# Designing a minibinder against a Dioscorea phytocyanin domain-containing protein

The target is a phytocyanin domain-containing protein from Dioscorea.

Target sequence: MESHFSRVFFFLLTISFTIMVDSHHTEAIEYTVGDSDRWSTGINYLEWSQKYNFTVGDILVFKYVLSQHNVYQVTETTFRSCDMTSGIISIHLSGNDRIELKEPTKYWFICTTKGHCKGGMRFGITVAESNHGEEEAPPSDYTTSTSSGDSSQ

Starting binder sequence: QPAEYSPQERRFLRRLARRAYRKARRDARADGGDPDERARARIRQLREYYEAPFASDDEFLAFVRQ

Backbone model:
């Protein structure tokens, strides 16, 4: 009884551990736009956008109170003009919008609530090719990252 | 004629620019740099990025510092 039960129990623990390790291998990075400030007026999103190196597969998360804001993905021209008569690529209205960065290209986002776009609720990012398995240090060692964090450029 | 910003748009833009202005000065003092030079550079960057409706960097800076 004891020996068979111990072997089965050991097997189950080993399998669980292996599955957990595999699931942490190549996860996309989720960025809350504006960090703790979220998607709101009066925030410097140019500075926010410069804090991170976005790559294909990463996800932008826009958090806001529904009736107050929205998220429009737009062309560069529309980002500069804040004129929504053209250049709209996609529209997001959920208050917790998750947008996967699928292409290594430039993305521009605005809020279309009156006065918000020209008032600074807009930004652009450049997304690089993905190299999830090679560029980033393991999540557990991120703060003490060696050459991969420093020498990548 | 350049497009006018509404009073609300100006208020929002001023708020984000004031935050950036103050941070630039703090960072310069921490680095041993010139706070006025660092803040002016940041204001130029923001004026260009947002295409803010000011004729010069000095006009935008004055607006931010009010």
């Amino acid at each position: 009884m004891e020996s068979h039960f111990s072997r089965v129990f050991f097997f189950l623990l080993t399998i669980s551990f292996t599955i957990m390790v595999d699931s942490h291998h190549t996860e996309a990075i989720e960025y809350t736009v504006g960090d703790s400030d979220r998607w709101s007026t009066g925030i410097n999103y140019l500075e926010w956008s410069q804090k991170y190196n976005f790559t294909v597969g990463d996800i932008l998360v826009f958090k806001y109170v529904l009736s107050q804001h929205n998220v429009y993905q737009v062309t560069e021209t529309t980002f500069r003009s804040c004129d929504m008569t053209s250049g709209i690529i996609s529209i997001h209205l959920s208050g917790n919008d998750r947008i996967e960065l699928k292409e290594p290209t430039k993305y521009w986002f605005i809020c279309t609530t009156k006065g918000h776009c020209k008032g600074g609720m807009r930004f652009g990012i450049t997304v690089a090719e993905s190299n999830h398995g090679e560029e980033e240090a393991p999540p557990s060692d991120y703060t003490t990252s060696t050459s991969s964090g420093d020498s990548s450029q | 004629q350049p497009a006018e910003y509404s009073p609300q748009e100006r208020r929002f833009l001023r708020r984000l620019a004031r935050r950036a202005y103050r941070k630039a000065r703090r960072d310069a003092r921490a680095d041993g740099g010139d706070p006025d030079e660092r803040a002016r550079a940041r204001i130029r960057q923001l004026r260009e990025y947002y295409e803010a409706p000011f004729a010069s960097d000095d006009e935008f800076l004055a607006f931010v510092r009010q």

All structures and outcomes here are computed, not measured, and come from scoring the interface of predicted complexes.

## Trial 1: E9K

The binder's E9, in its first helix, rests against target G115 and K118. Swapping it for lysine makes the design far inferior by the score, so the starting design remains the incumbent, the best so far. The variant cannot be placed reliably on the target. Reversing the charge beside target K118 plausibly turns attraction into repulsion.

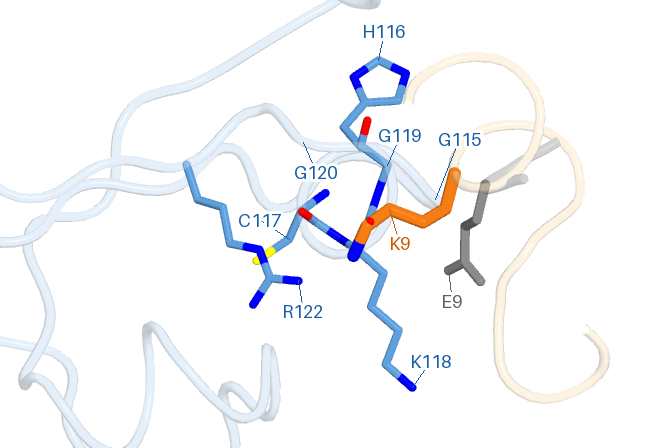
E9K laid onto the earlier design's pose near target G115, K118 and R122, with the old side chain gray, the new one orange and target residues blue. Each close-up shows one of several predicted models, with close polar atoms joined by dashes; the description keeps to bonds found in a majority of the models.

## Trial 2: R42N

Binder R42, in the second helix, only grazes target E47. With asparagine here, the prediction is essentially level and the incumbent stays. N42 finds no consistent partner, while binder R15 gains a hydrogen bond to target T41. So marginal a contact probably leaves little to lose.

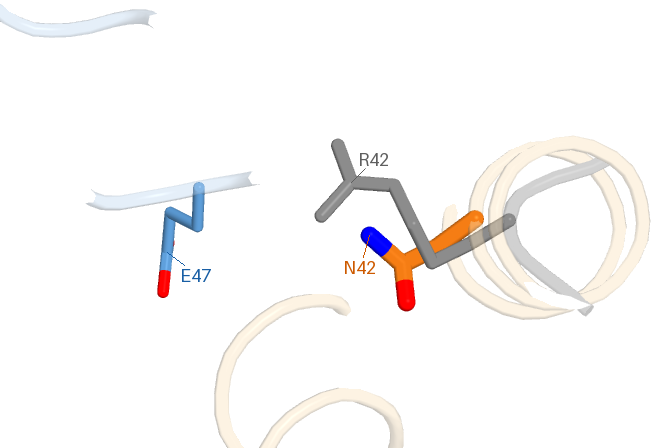
R42N beside target E47.

## Trial 3: Y49H

Y49, in the binder's second helix, lies against target L46 and F79 and hydrogen-bonds to the backbone of G124. The histidine variant comes out far behind in the prediction and is dropped.

H49 still touches both hydrophobic residues, and binder E51 gains packing against target R80, but the bond to G124 is gone. The shorter, more polar ring probably cannot match tyrosine's combination of covering a greasy patch and reaching the backbone with a hydroxyl.

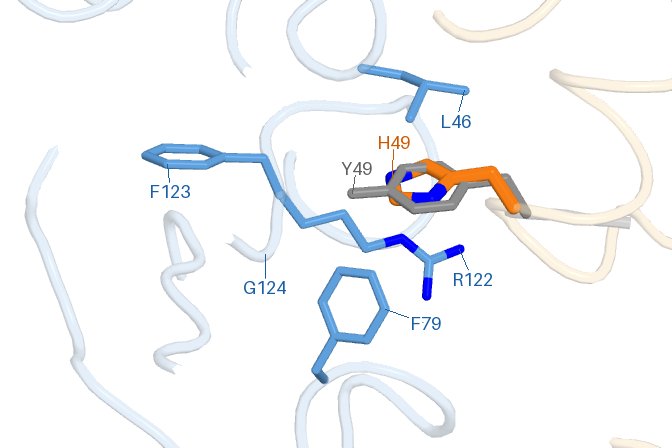
Y49H among target L46, F79 and G124.

## Trial 4: L46H

The binder's L46, in the second helix, brushes target N44 and the target's own L46. Swapping in histidine leaves the modelled interaction about as strong as before, and the incumbent stands.

H46 hydrogen-bonds to target N44 and leans on target L46, and binder L16 also engages N44. However, binder L13 loses its backbone hydrogen bond to target G119, and binder R15 and L16 leave target G42. The gains and losses may simply cancel.

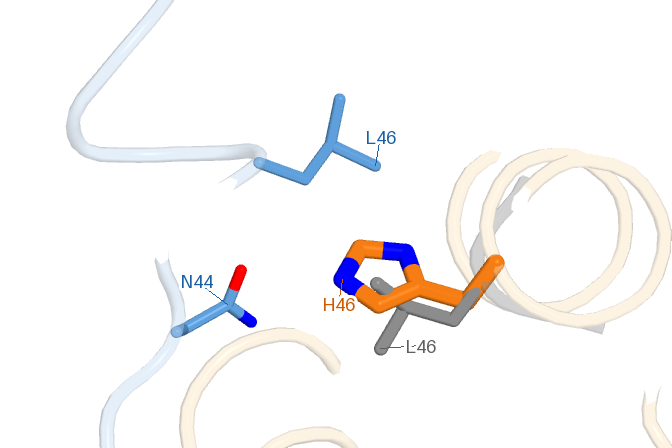
L46H next to target N44 and L46.

## Trial 5: E9L

This swap puts leucine in place of binder E9, the neighbour of target G115 and K118. The modelled interaction gets much weaker, and the glutamate stays. The prediction settles on no trustworthy arrangement of the two proteins. Leucine is uncharged, so repulsion alone cannot explain both results at this position; the glutamate itself seems to contribute something.

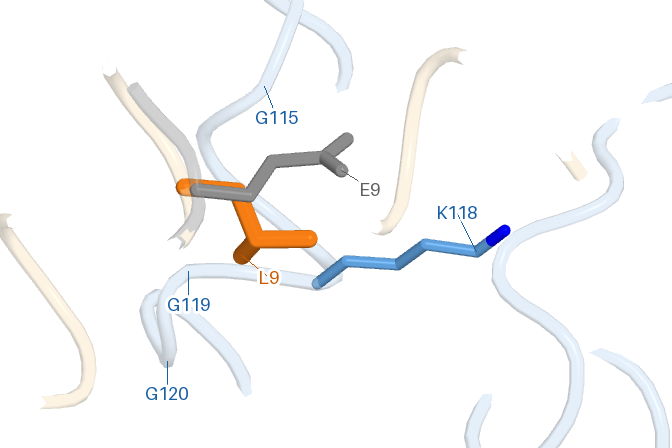
E9L laid onto the earlier design's pose near target G115, K118 and G119.

## Trial 6: Y5Q

Y5, in a loop before the binder's first helix, sits against target K118 and hydrogen-bonds to R122. Glutamine here is inferior by the score and is not kept.

Q5 holds no lasting contact, and the binder shifts. Binder F12 moves off target T41 toward G42 and G120, and binder L16 reaches target N44. Binder E9 leaves target G115, and binder L13 loses its backbone bond to target G119. The tyrosine likely steadies this end, laying its ring along the lysine while its hydroxyl reaches the arginine.

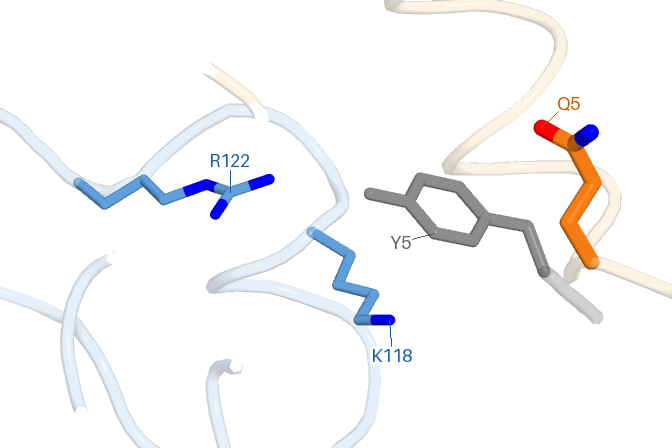
Y5Q near target K118 and R122.

## Trial 7: F12L

F12, in the binder's first helix, contacts target T41 and G119. The leucine variant comes out ahead in the prediction and becomes the incumbent. L12 keeps both contacts and adds target H116. A smaller, branched hydrophobic side chain may nestle between these parts of the target more easily than a broad, rigid ring.

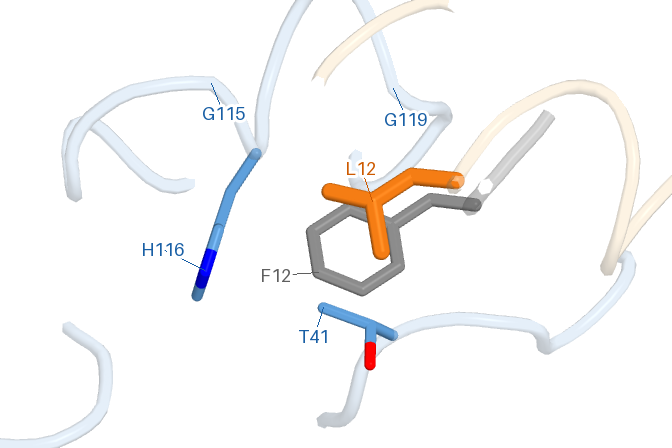
F12L among target T41, H116 and G119.

## Trial 8: Q45F

Q45, in the binder's second helix, leans on target L46. With phenylalanine in its place, the design is far inferior by the score, and the incumbent holds.

F45 still touches target L46, but the salt bridge between binder E51 and target R80 disappears. An unfavourable approach of binder D27 to the likewise negative target E47 also goes, evidently without making up the loss. The bulky ring may nudge the binder out of its seat.

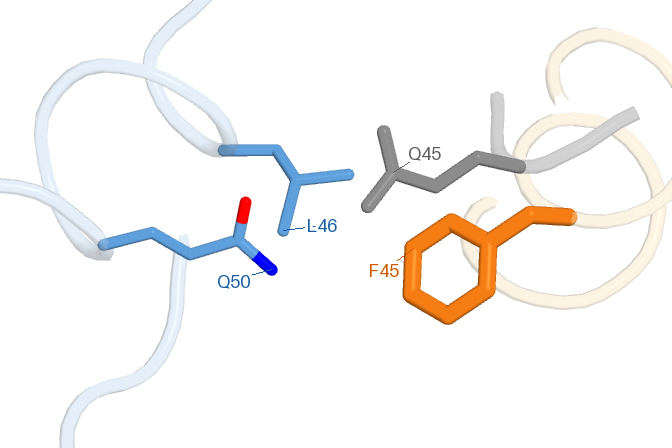
Q45F beside target L46 and Q50.

## Trial 9: R42K

In the incumbent, binder R42 makes only a glancing contact with target N44. Swapping it for lysine makes no real difference to the score, so arginine stays. K42 skims the same residue, as might be expected for a similar long, positive side chain at the edge of the interface.

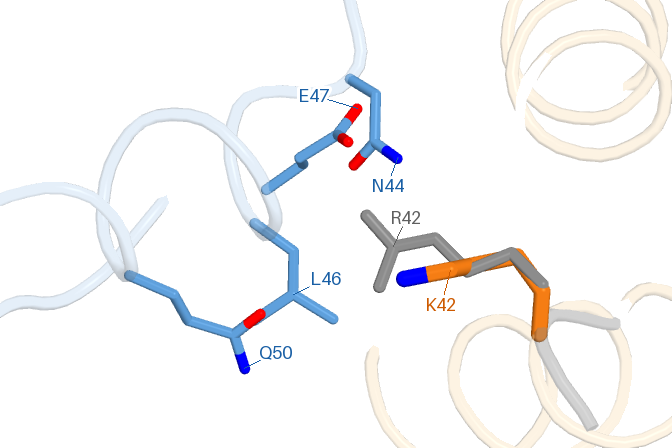
R42K near target N44, L46 and E47.

## Trial 10: E9Y

Tyrosine replaces binder E9, which lies against target G115 and K118. The variant falls far behind in the prediction and is set aside. Y9 touches target K118 and G119 but no longer G115, and binder Y5 loses its hydrogen bond to target R122. The missing negative charge is again a likely cause, and the ring may also disturb Y5.

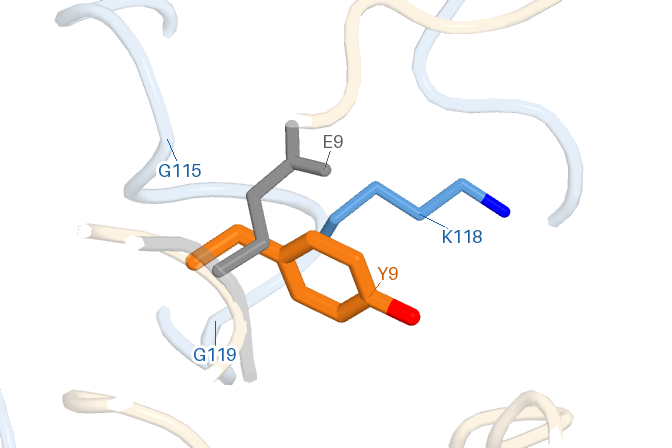
E9Y among target G115, K118 and G119.

## Trial 11: Q45I

Binder Q45, in contact with target L46, becomes isoleucine. The modelled interaction is practically unchanged, and the swap is not carried forward. I45 only just reaches target L46. Since loosening this contact costs so little, phenylalanine's penalty probably comes from its bulk rather than from the loss of glutamine.

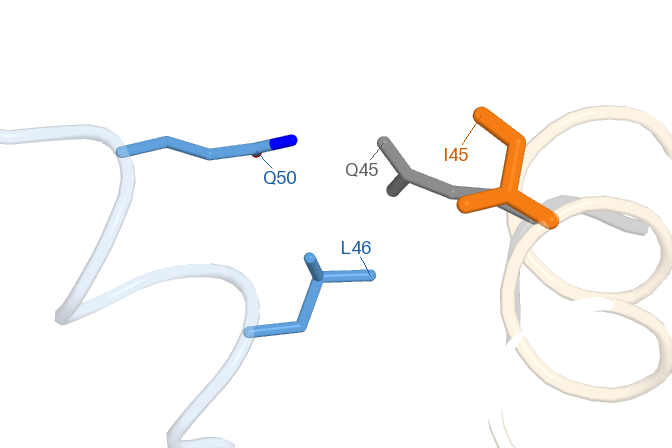
Q45I beside target L46 and Q50.

## Trial 12: R15K

In the incumbent, R15 on the binder's first helix hydrogen-bonds to target T41. The lysine variant is about even by the score, and R15 remains. K15 gives up the bond and settles against target G42. Either the bond is worth little or the new contact offsets it.

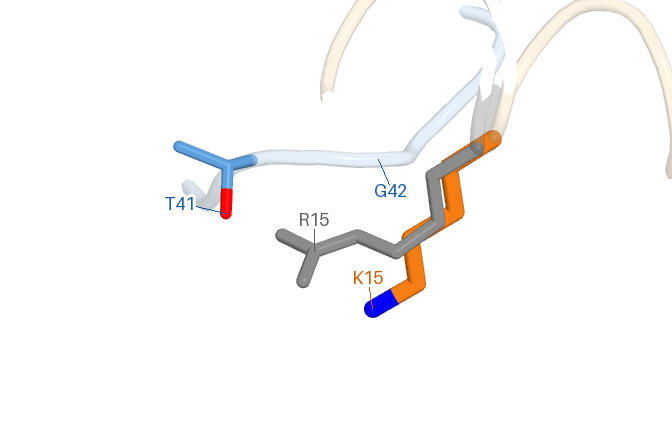
R15K next to target T41 and G42.

## Trial 13: Q8H

Q8, early in the binder's first helix, hydrogen-bonds to the backbone of target K114. Histidine here comes out neither ahead nor behind in the prediction, leaving the incumbent in place. H8 loses the bond and lightly brushes target K114, G115 and H116. Hydrogen bonds at an interface's rim compete with water, which may be why this one is dispensable.

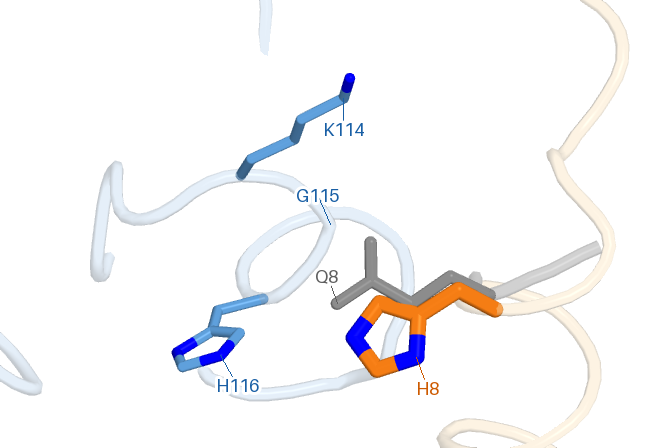
Q8H near target K114, G115 and H116.

## Trial 14: E9Q

Glutamine takes the place of binder E9 against target G115 and K118. The modelled interaction gets much weaker, and E9 is retained.

Q9 touches the same residues, so the contacts do not explain the drop. Glutamine has nearly glutamate's shape but no charge, and lysine, leucine and tyrosine also lack the negative charge. The simplest inference is that this charge matters near target K118, although no salt bridge appears between them.

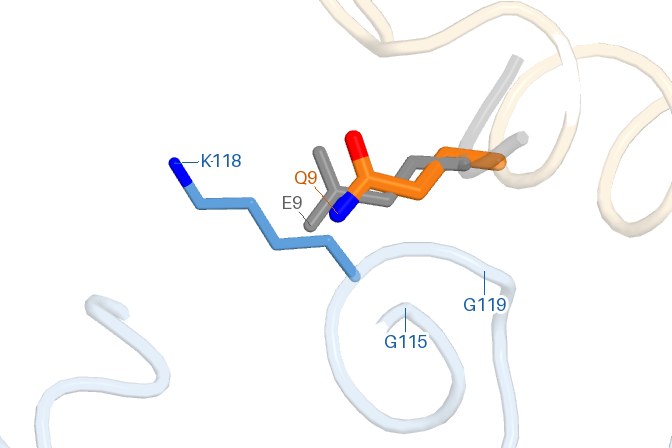
E9Q among target G115, K118 and G119.

## Trial 15: L16M

L16, in the binder's first helix, rests on target G42 and G120. The methionine variant is superior by the score and takes over as the incumbent, carrying F12L with it.

M16 leaves G120 and lies along target G42, I43 and N44. Binder A20 now meets target N44, and binder Y50 gains a hydrogen bond to the backbone of target R122. Flexible and uncharged, methionine probably follows this loop more closely than branched leucine does, letting other residues settle too.

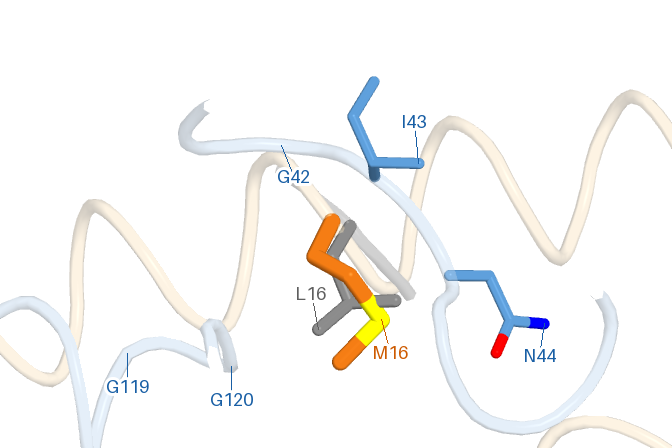
L16M near target G42, I43, N44 and G120.

## Trial 16: M16R

Binder M16, lying along target G42, I43 and N44, is swapped for arginine. The design comes out far behind in the prediction, so methionine stays.

R16 hydrogen-bonds to the backbones of target S40, I43, G119 and G120, and presses against T41, G42, I43, G120 and M121. Binder L12 trades target T41 and G119 for G115, while binder L13 and Y49 gain contact with target G119 and F123, respectively. A busier interface need not be a better one: burying a charge and displacing L12 probably cost more than the new bonds repay.

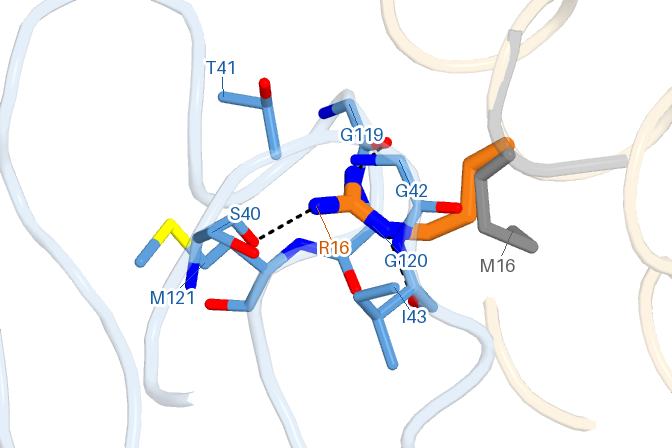
M16R among target S40, T41, G42, I43, G119, G120 and M121.

## Trial 17: R42M

In this incumbent, binder R42 forms a salt bridge with target E47. Methionine here leaves the score much as it was, and the swap is not adopted. M42 only skirts target N44 and E47, and binder L46 replaces binder Q45 against target L46. The bridge seems to add little, perhaps because it is exposed to water.

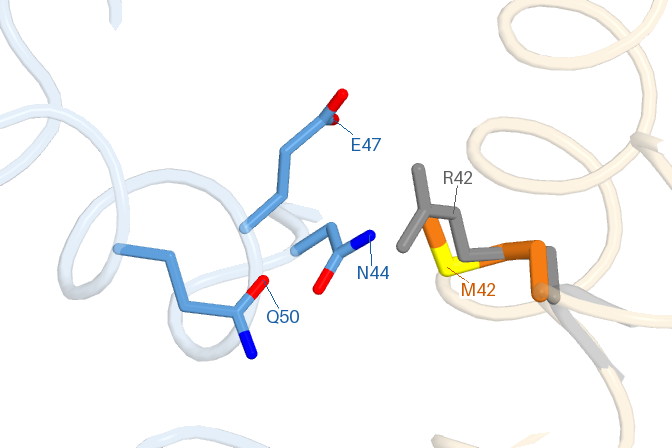
R42M near target N44, E47 and Q50.

## Trial 18: Y50T

Y50, in the binder's second helix, lies against target R122, hydrogen-bonds to it through its own backbone, and also bonds to the arginine's backbone. With threonine, the modelled interaction gets weaker and the incumbent remains.

T50 still touches target R122, but the hydrogen bonds are lost. New contacts of binder L46 with target L46, and binder Y49 with target F123, do not compensate. Threonine is probably too short to hold this target strand as tyrosine does.

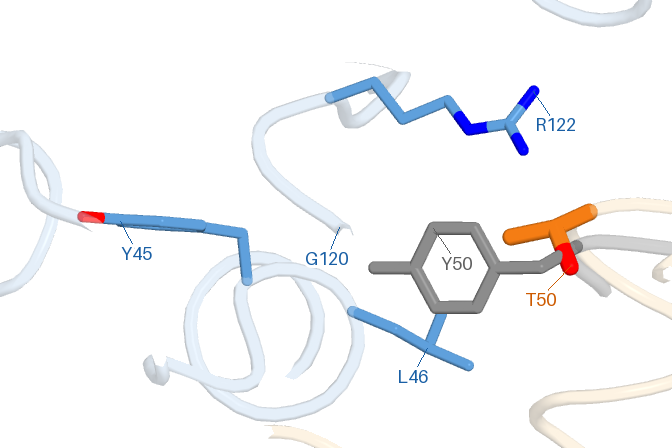
Y50T near target Y45, L46, G120 and R122.

## The best design

The overall best carries F12L and L16M. It is superior to the starting design by the score, and its interface is predicted with confidence.

Final binder sequence: QPAEYSPQERRLLRRMARRAYRKARRDARADGGDPDERARARIRQLREYYEAPFASDDEFLAFVRQ

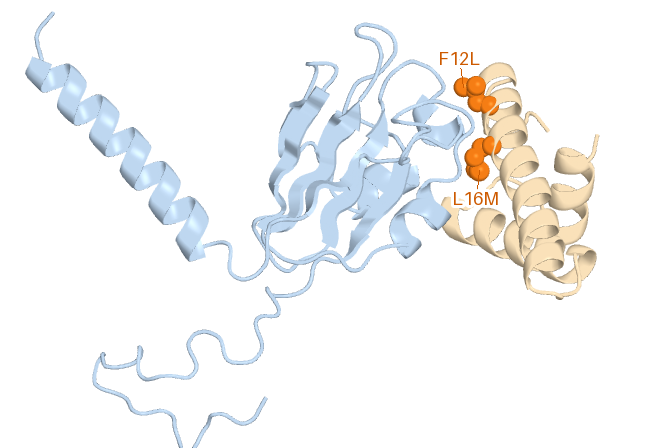
The whole final complex, with the target pale blue, the binder pale orange and the side chains that differ from the start as orange spheres.

## What this target wants from a binder

Along the binder's first helix, the predictions favor glutamate at position 9, beside target K118, and moderately sized, uncharged side chains against the target's glycine-rich surface. Leucine suits position 12, among target T41, H116 and G119, and methionine suits position 16, along target G42 to N44.

They also favor tyrosine at binder positions 5, 49 and 50, where it combines packing with hydrogen bonding. Y5 engages target K118 and R122, Y49 covers target L46 and F79 while reaching G124, and Y50 holds target R122.

Binder positions 8, 15, 42 and 46 tolerate the swaps tried, without predicted gain. Salt bridges from binder R19, K23 and E51 to target D37, E47 and R80, respectively, are present in the model but are never tested directly.

The predictions argue against removing the negative charge at binder position 9, burying arginine at 16, placing a bulky ring at 45, or trading the interface tyrosines for smaller polar residues.